# Shaping a nanobody for a DUF3347 protein

The target is a DUF3347 domain-containing protein from Flavobacteriales, possibly represented here by a single domain.

Target sequence: MKKYIITAVFSLFSMISISAQSKSNAQVSKLYQNYITIKAALASDDADKASKAATEFIKTASTIDYKVVSEGNLTILKKDATAISEARNINSQRENFFNLSDNMIALTKQFKLSDKPVFVQYCPMADGSWLSSEKQIVNPYYGSKMLSCGSVKSEIK

Starting nanobody (VHH): QVQLVESGGGLVQAGGSLRLSCAASGRTSIISVTGWYRQAPGKQRELVAAITSGGGLYYGDFVKGRFTISRGNAKNTVYLQMNSLSVEDTAVYYCAAVEIRYPGGGGYGRTEDLYWGQGTQVTVSS

Co-folded model of the target and the binder:
Amino acid sequence: MKKYIITAVFSLFSMISISAQSKSNAQVSKLYQNYITIKAALASDDADKASKAATEFIKTASTIDYKVVSEGNLTILKKDATAISEARNINSQRENFFNLSDNMIALTKQFKLSDKPVFVQYCPMADGSWLSSEKQIVNPYYGSKMLSCGSVKSEIK
Amino acid sequence: QVQLVESGGGLVQAGGSLRLSCAASGRTSIISVTGWYRQAPGKQRELVAAITSGGGLYYGDFVKGRFTISRGNAKNTVYLQMNSLSVEDTAVYYCAAVEIRYPGGGGYGRTEDLYWGQGTQVTVSS
Repeated sequence: MKKYIITAVFSLFSMISISAQSKSNAQVSKLYQNYITIKAALASDDADKASKAATEFIKTASTIDYKVVSEGNLTILKKDATAISEARNINSQRENFFNLSDNMIALTKQFKLSDKPVFVQYCPMADGSWLSSEKQIVNPYYGSKMLSCGSVKSEIK
Repeated sequence: QVQLVESGGGLVQAGGSLRLSCAASGRTSIISVTGWYRQAPGKQRELVAAITSGGGLYYGDFVKGRFTISRGNAKNTVYLQMNSLSVEDTAVYYCAAVEIRYPGGGGYGRTEDLYWGQGTQVTVSS
């Protein structure tokens, strides 16, 4: 098989001093924990828990100083979480979780989300990624339909 | 409106090879991803390999280079070449296909239809 490696351009112009050695910011770490709670609820097919966890995510995001996380980043994260919080069904919540996950993954390039390793995981059948605190695959996009669909794509230390 | 039929399973000695086929019929042009899953008795169904309509390839960690997923020239058939088989590969192998729709752009309004085949038994003898 031909391996075609798309070399990701490492062009993070201003991330050096923030992410290299610092502890995670307490508000950002709480935001990440709120994200993990949403993920777990979706993985267990629990729309009510996902909505409640998304509400907590919004509350935490609203406490973060925009000098820590930019206003633009906070606005987009809150938009996605609000859609999850207000949705009436698991499918709509998962649709918005795709965008929330992409934006949380992008956030890892500027901020340390946890003092413990964070994993980027991917399911090809969903064509979707997410963050996890554990290597074990517990798929939030399919839940019980394909709970173990995915693999660890990368580790963020 | 997609039907999947697996073939190529059977009994094989450890170290041997099998080639599984998944033939799709119906509205096959809508398929976004085709994958192979396996389920051993008492275990969860797990991803073996997947191929996207754009040719992206993905493998479960346990595959470790032993299996290759590919698409036939007519694009209606997806193959799983399984080499260096061991007893732990004994399972029912299922073909799955997914249509992913993005009516609203981005992730908003996204839906999926998931289709499963009936499965084909692979038994690896020691």

The target's site spans helical residues (Glu95, Phe98, Asn99, Asp102), strand residues (Tyr122, Asp127, Lys153) and loop residues (Pro124 to Ala126, Tyr142, Lys145 to Cys149).

All structures and binding effects here are computed, not measured. Each round makes its swaps in the running best, initially the starting nanobody. Numbering is sequential along each chain and follows no antibody scheme.

## Round 1

Is binding impaired by swapping valine 98 to glutamate in the binder's CDR3? Yes, it is predicted to be, so the starting design stays.

Neither version has a reliable placement on the target, so contacts cannot explain the result. One possibility is that this position needs a hydrophobic side chain, since a charge is costly to bury.

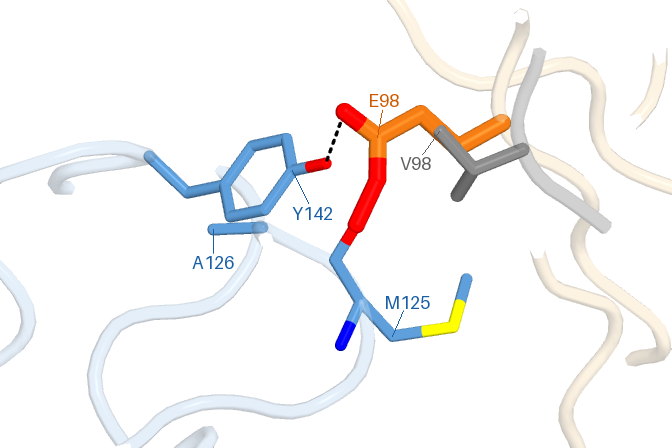
Valine 98 to glutamate, with the old side chain gray, the new one orange, and target Met125, Ala126 and Tyr142 blue. Here and below, any dashes link polar atoms that lie close in one sampled model; the text counts only contacts that most of the models share.

## Round 2

Does alanine 50 to methionine, in CDR2, disrupt association with the target? Yes, modelled association suffers, and alanine is kept.

Again there are no trustworthy contacts to compare. Methionine is much longer than alanine and may need more room than this position offers.

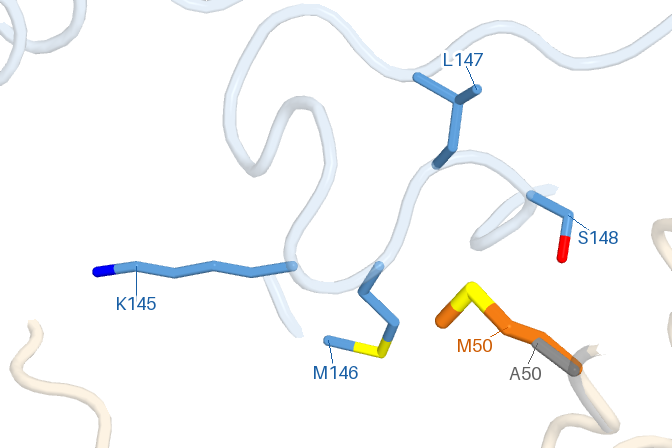
Alanine 50 to methionine, with the old binder laid onto the new pose and target Lys145, Met146, Leu147 and Ser148 drawn.

## Round 3

Before alanine 96 to tryptophan goes on the order sheet, does this CDR3 swap hurt binding? Yes, predicted binding suffers, and the swap is dropped.

The binding geometry remains uncertain for both versions. A large double ring in place of a methyl group could crowd the base of the loop.

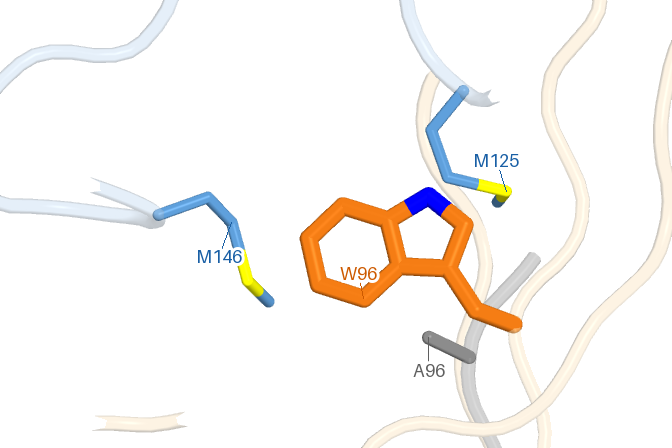
Alanine 96 to tryptophan, with target Met125 and Met146.

## Round 4

Following tyrosine 58 to arginine in CDR2 and glutamate 112 to threonine in CDR3, how does the binder compare with the running best? It is predicted to bind better, and both swaps carry forward.

The binder now takes a credible position. Its Thr112 hydrogen-bonds to target Tyr142 and rests against it, suggesting that a small, neutral side chain suits that aromatic neighbour. Binder Arg58 lies against target Pro124 but brings its positive charge near target Lys153. This round alone cannot divide the credit.

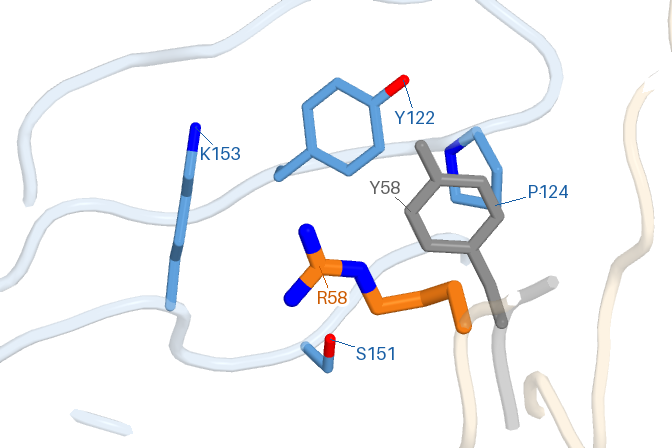
Tyrosine 58 to arginine, with target Tyr122, Pro124, Ser151 and Lys153.

## Round 5

True or false: valine 33 to phenylalanine in CDR1, with threonine 112 to tryptophan in CDR3, would cost some binding? True, and the predicted loss is large. Neither swap is kept.

In the running best, binder Val33 meets target Pro124 and Met125, while binder Thr112 hydrogen-bonds to target Tyr142. With both enlarged, the binder has no dependable placement. Crowding is plausible, and either ring could be responsible.

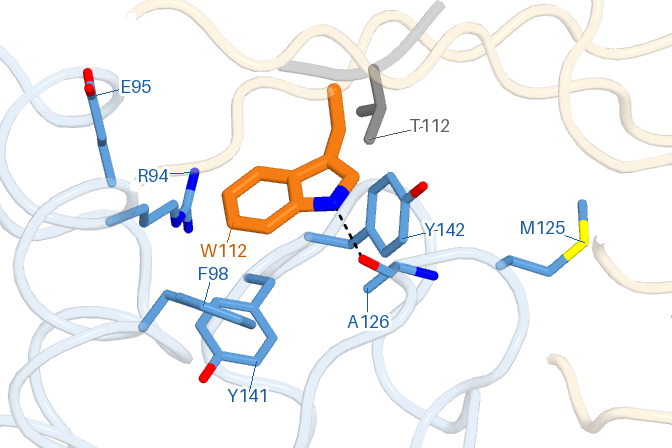
Threonine 112 to tryptophan, with target residues including Phe98, Tyr141 and Tyr142.

## Round 6

What happens to affinity with alanine 96 to tryptophan and glycine 109 to histidine, both in CDR3? Computed affinity decreases, so the running best stands.

Binder Ala96 only brushes target Met125, whereas tryptophan presses on it and on Pro124. Binder His109 trades glycine's faint contacts with target Glu95 and Phe98 for packing and a hydrogen bond with Asn96. However, binder Val33 loses target Pro124 and Met125, and binder Leu114 shifts from target Met146 to Met125. The new contacts seem to come at the expense of the existing fit.

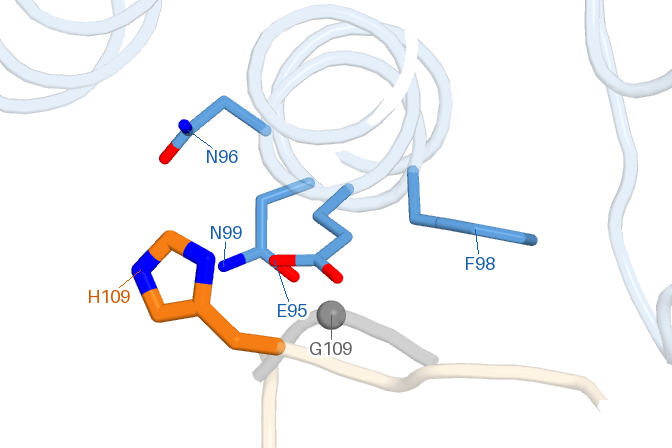
Glycine 109 to histidine, with target Glu95, Asn96, Phe98 and Asn99.

## Round 7

Is binding impaired by arginine 110 to methionine in CDR3? Yes, severely in the prediction, and arginine stays.

Binder Arg110 lies against target Phe98, forms a salt bridge with target Asp127 and hydrogen-bonds to that residue's backbone. Methionine offers a long hydrophobic chain without the charge or the hydrogen-bond donors, and the variant cannot be placed reliably. The arginine appears to be an anchor.

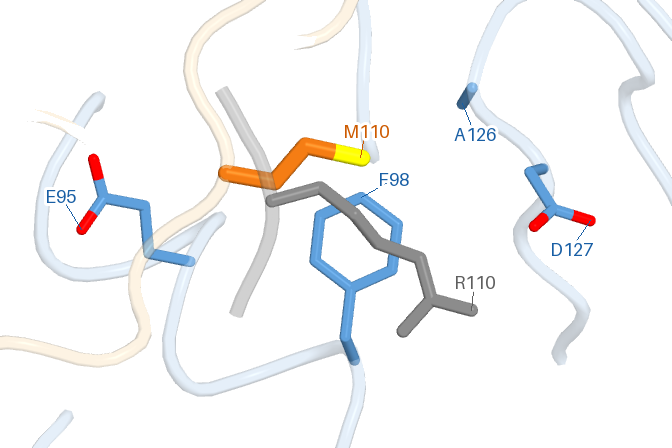
Arginine 110 to methionine, with the variant laid onto the earlier design's pose and target Glu95, Phe98, Ala126 and Asp127 drawn.

## Round 8

Do valine 98 to methionine and glycine 109 to lysine, both in CDR3, disrupt association? Yes, modelled association is badly disrupted, and both are discarded.

Beforehand, binder Val98 nestles against target Met125, while binder Gly109 only grazes target Glu95 and Phe98. Afterwards, no clear binding arrangement emerges. A longer side chain may overfill the space beside target Met125, though this pair does not isolate that effect.

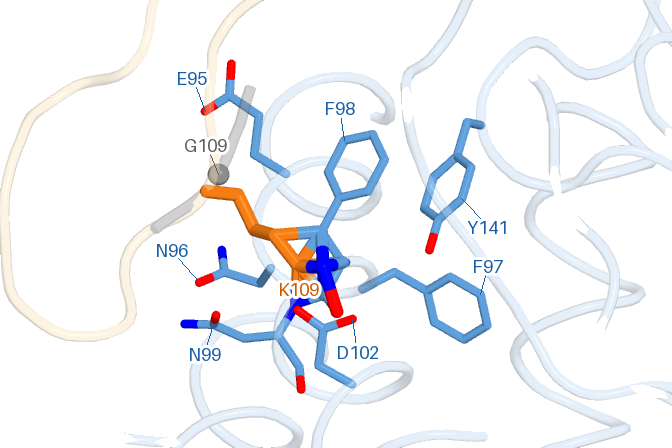
Glycine 109 to lysine, with target residues including Glu95, Phe98, Asn99 and Asp102.

## Round 9

Following arginine 58 to tyrosine in CDR2, how does the binder compare? It is expected to bind better and becomes the running best.

The restored tyrosine keeps the contact with target Pro124, adds one with target Tyr122 and removes the positive charge near target Lys153. Better packing and less repulsion probably both help. Only Thr112 now distinguishes the binder from the start, so the gain in round 4 belongs to that swap.

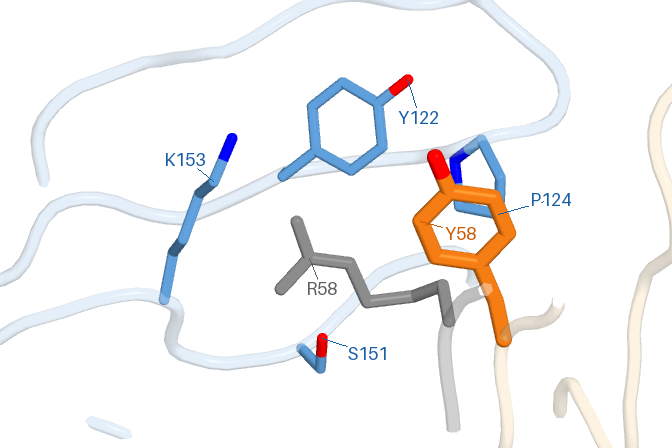
Arginine 58 to tyrosine, with target Tyr122, Pro124, Ser151 and Lys153.

## Round 10

True or false: glycine 35 to valine in CDR1, with glycine 109 to lysine in CDR3, would cost some binding? False; predicted binding is about the same, and the running best is unchanged.

Binder Val35 firms up glycine's slight contact with target Met125, and binder Arg45 gains a hydrogen bond to the backbone of target Lys145. In exchange, binder Val33 and Tyr37 lose target Met125, and binder Leu114 loses target Met146. Binder Lys109, like the glycine, only skims the target helix. Its tolerance here points to the methionine as the likelier problem in round 8.

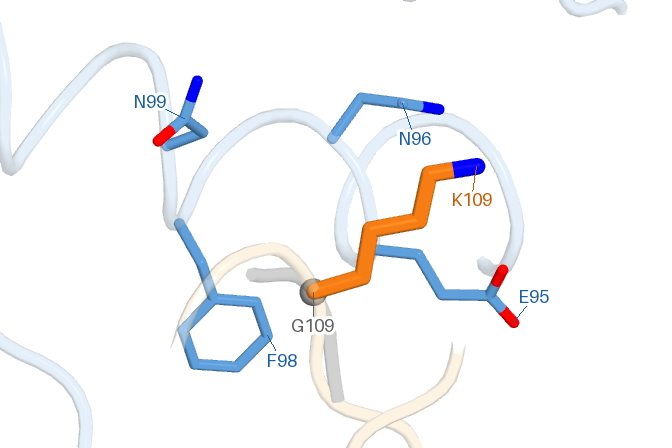
Glycine 109 to lysine, with target Glu95, Asn96, Phe98 and Asn99.

## Round 11

What does arginine 110 to methionine do to affinity now that binder Tyr58 is back? Computed affinity falls sharply, and arginine is retained.

The swap removes the salt bridge to target Asp127, the hydrogen bonds to the Ala126 and Asp127 backbone, and the packing against Phe98. Methionine makes only glancing contacts, and binder Thr112 no longer rests on target Tyr142. A better CDR2 apparently cannot make up for this CDR3 anchor.

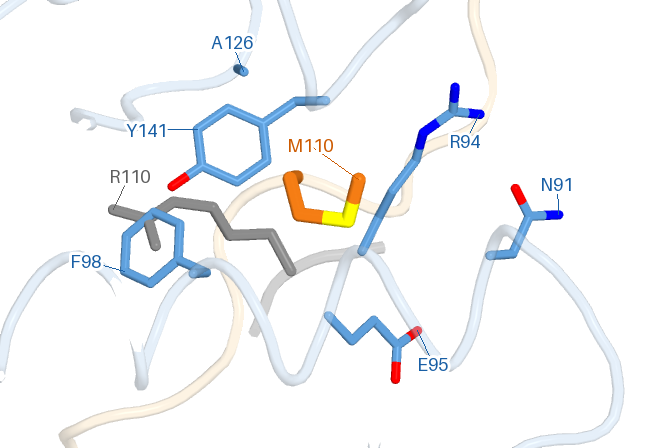
Arginine 110 to methionine, with the old binder laid onto the new pose and target residues including Asn91, Glu95, Ala126 and Tyr141.

## Round 12

Is binding impaired by isoleucine 100 to leucine and tyrosine 102 to glycine, both in CDR3? Yes, the predicted impairment is large, and neither carries forward.

Leucine touches target Ala126 as isoleucine does. Glycine, however, gives up the tyrosine's hydrogen bond to target Asp127 and may loosen the loop, while binder Tyr108 loses its contact with target Asn99. Removing the tyrosine is the likelier cause, although the leucine could contribute.

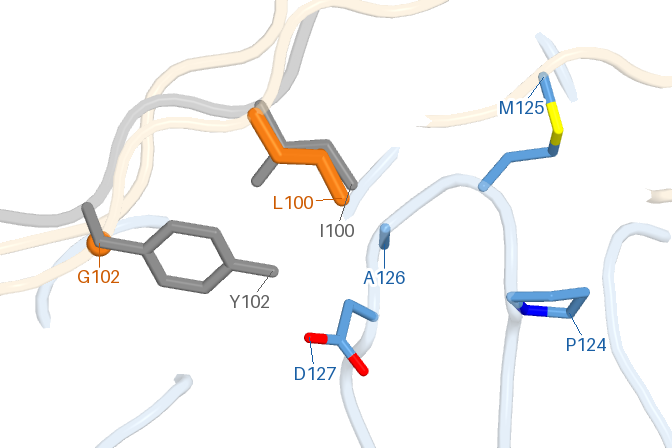
Isoleucine 100 to leucine and tyrosine 102 to glycine, with target Pro124, Met125, Ala126 and Asp127.

## Round 13

Do alanine 96 to leucine and glycine 109 to glutamate, in CDR3, disrupt association? Yes, modelled association weakens, so both are set aside.

Where the small residues hardly reach the target, binder Leu96 now meets target Met125 and Met146, and binder Glu109 meets target Glu95. More contact need not mean a better fit: the two glutamates may repel, and leucine may crowd the loop's base.

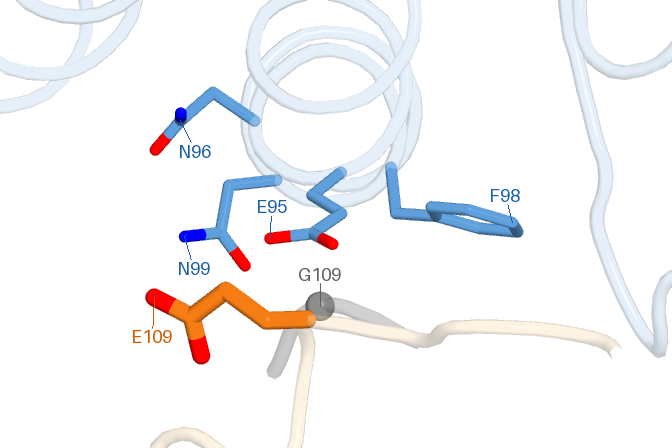
Glycine 109 to glutamate, with target Glu95, Asn96, Phe98 and Asn99.

## Round 14

Before alanine 97 to leucine is ordered, does this CDR3 swap hurt binding? Yes, predicted binding suffers, and alanine remains.

Both side chains make only marginal contact with target Met125. Elsewhere, binder Tyr108 gains contact with target Lys79, but binder Leu47 and Thr112 lose their packing against target Pro124 and Tyr142, respectively. The added bulk may act indirectly, by shifting how the binder sits.

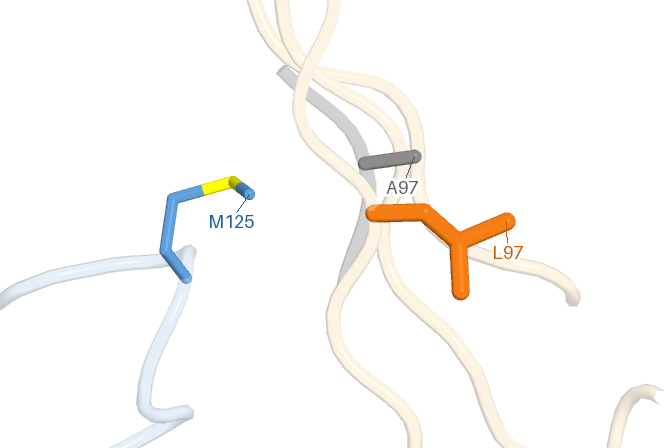
Alanine 97 to leucine, with target Met125.

## Round 15

Following tyrosine 58 to leucine in CDR2, how does the binder compare with the running best? It is predicted to bind worse, so tyrosine stays.

Leucine still reaches target Tyr122 and Pro124, and binder Leu47 gains a contact with target Gly150, so the contacts do not explain the decline. A flat aromatic ring may match those two target rings better than a branched chain does.

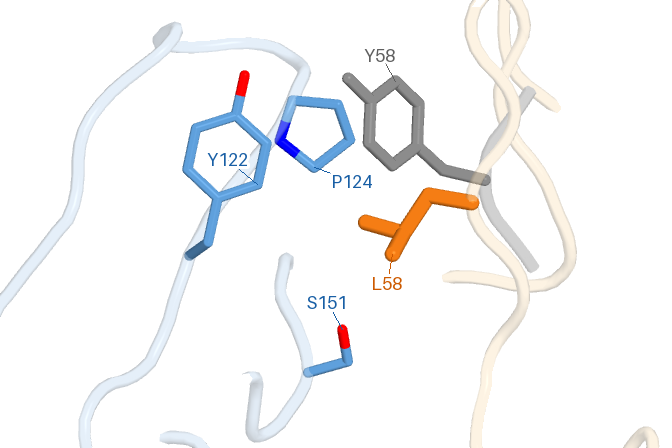
Tyrosine 58 to leucine, with target Tyr122, Pro124 and Ser151.

## Round 16

True or false: glycine 107 to serine and tyrosine 108 to arginine, in CDR3, would cost some binding? False; predicted binding improves, and this becomes the running best.

Binder Gly107 has no lasting target contact, whereas serine hydrogen-bonds to target Asn99. At binder position 108, the tyrosine's packing against that asparagine gives way to a backbone hydrogen bond. Polar partners plausibly suit the asparagine's amide, but neither swap can take the credit alone.

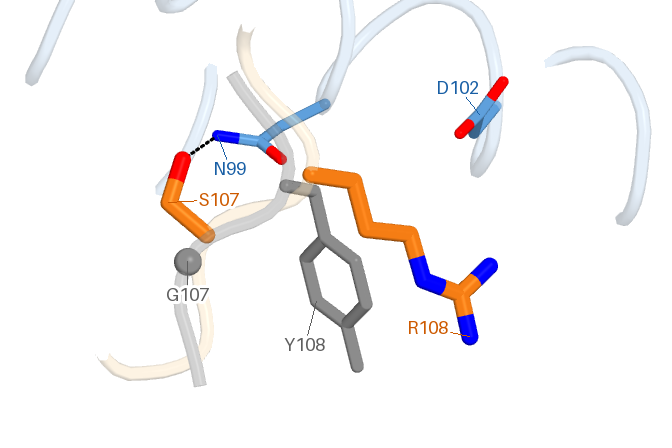
Glycine 107 to serine and tyrosine 108 to arginine, with target Asn99 and Asp102.

## Round 17

How does affinity respond to threonine 111 to isoleucine and leucine 114 to tyrosine, both in CDR3? Computed affinity decreases, and neither is kept.

Binder Ile111 presses on target Glu95, which threonine only grazes. Binder Tyr114 keeps the leucine's contacts with target Tyr142 and Met146 and adds Lys145. These gains leave the decline unexplained, though a hydrophobic group against glutamate or a ring too large for its space could be costly.

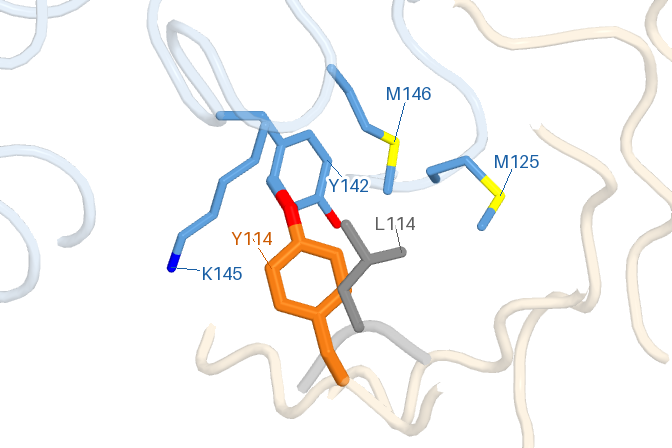
Leucine 114 to tyrosine, with target Met125, Tyr142, Lys145 and Met146.

## Round 18

Is binding impaired by tyrosine 58 to phenylalanine in CDR2 and arginine 110 to leucine in CDR3? Yes, it is predicted to be, and the running best holds.

Phenylalanine preserves the contacts with target Tyr122 and Pro124. Leucine settles against target Ala126 and Tyr141, giving up the arginine's hold on Phe98 and Asp127, and binder Thr112 loses target Tyr142. Binder Arg108 leaves its bond with target Asn99 to reach Phe98 and the Asp127 backbone. This partial substitution may explain why the loss is milder than with methionine.

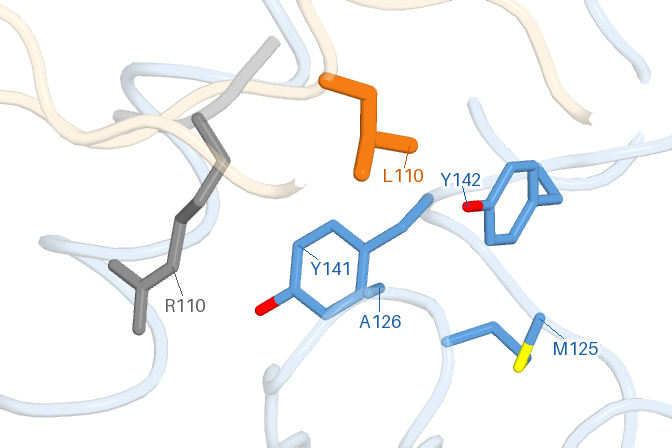
Arginine 110 to leucine, with the old binder laid onto the new pose and target Met125, Ala126, Tyr141 and Tyr142 drawn.

## What this target wants

The overall best design comes from round 16 and carries glycine 107 to serine, tyrosine 108 to arginine and glutamate 112 to threonine. It is predicted to bind far better than the start, with moderate confidence in its modelled interface.

Final sequence: QVQLVESGGGLVQAGGSLRLSCAASGRTSIISVTGWYRQAPGKQRELVAAITSGGGLYYGDFVKGRFTISRGNAKNTVYLQMNSLSVEDTAVYYCAAVEIRYPGGGSRGRTTDLYWGQGTQVTVSS

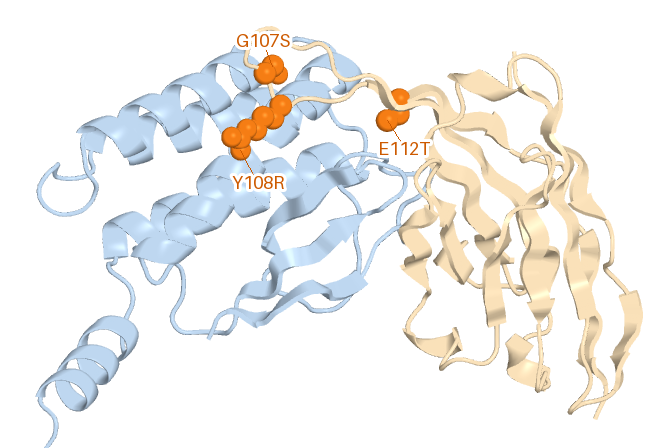
The whole final complex, with the target pale blue, the binder pale orange and the side chains that differ from the start as orange spheres.

The predictions favor a closely fitted hydrophobic surface over the target's loops. Binder Val33, Tyr37 and Val98 cover target Met125, while binder Leu47, Ala50 and Tyr58 surround target Pro124. Binder Ile100 meets target Ala126, and binder Tyr37, Leu114 and Trp116 meet target Met146. Position 58 does best with tyrosine, whose ring also reaches target Tyr122, and position 112 with a small, neutral threonine beside target Tyr142.

Among polar contacts, the clearest preference is for arginine at binder position 110, lying against target Phe98 and pairing with Asp127. The favored design also hydrogen-bonds through binder Tyr102 to target Asp127, through binder Ser107 and Arg108 to target Asn99, and through binder Gln44 to target Ser148.

The predictions argue against enlarging the binder's alanines at 50, 96 and 97, putting glutamate at 98 or 112, bringing positive charge near target Lys153, or removing the partners of target Asp127. They favor side chains that fit the available space and preserve their neighbours' contacts over larger ones that simply touch more of the target.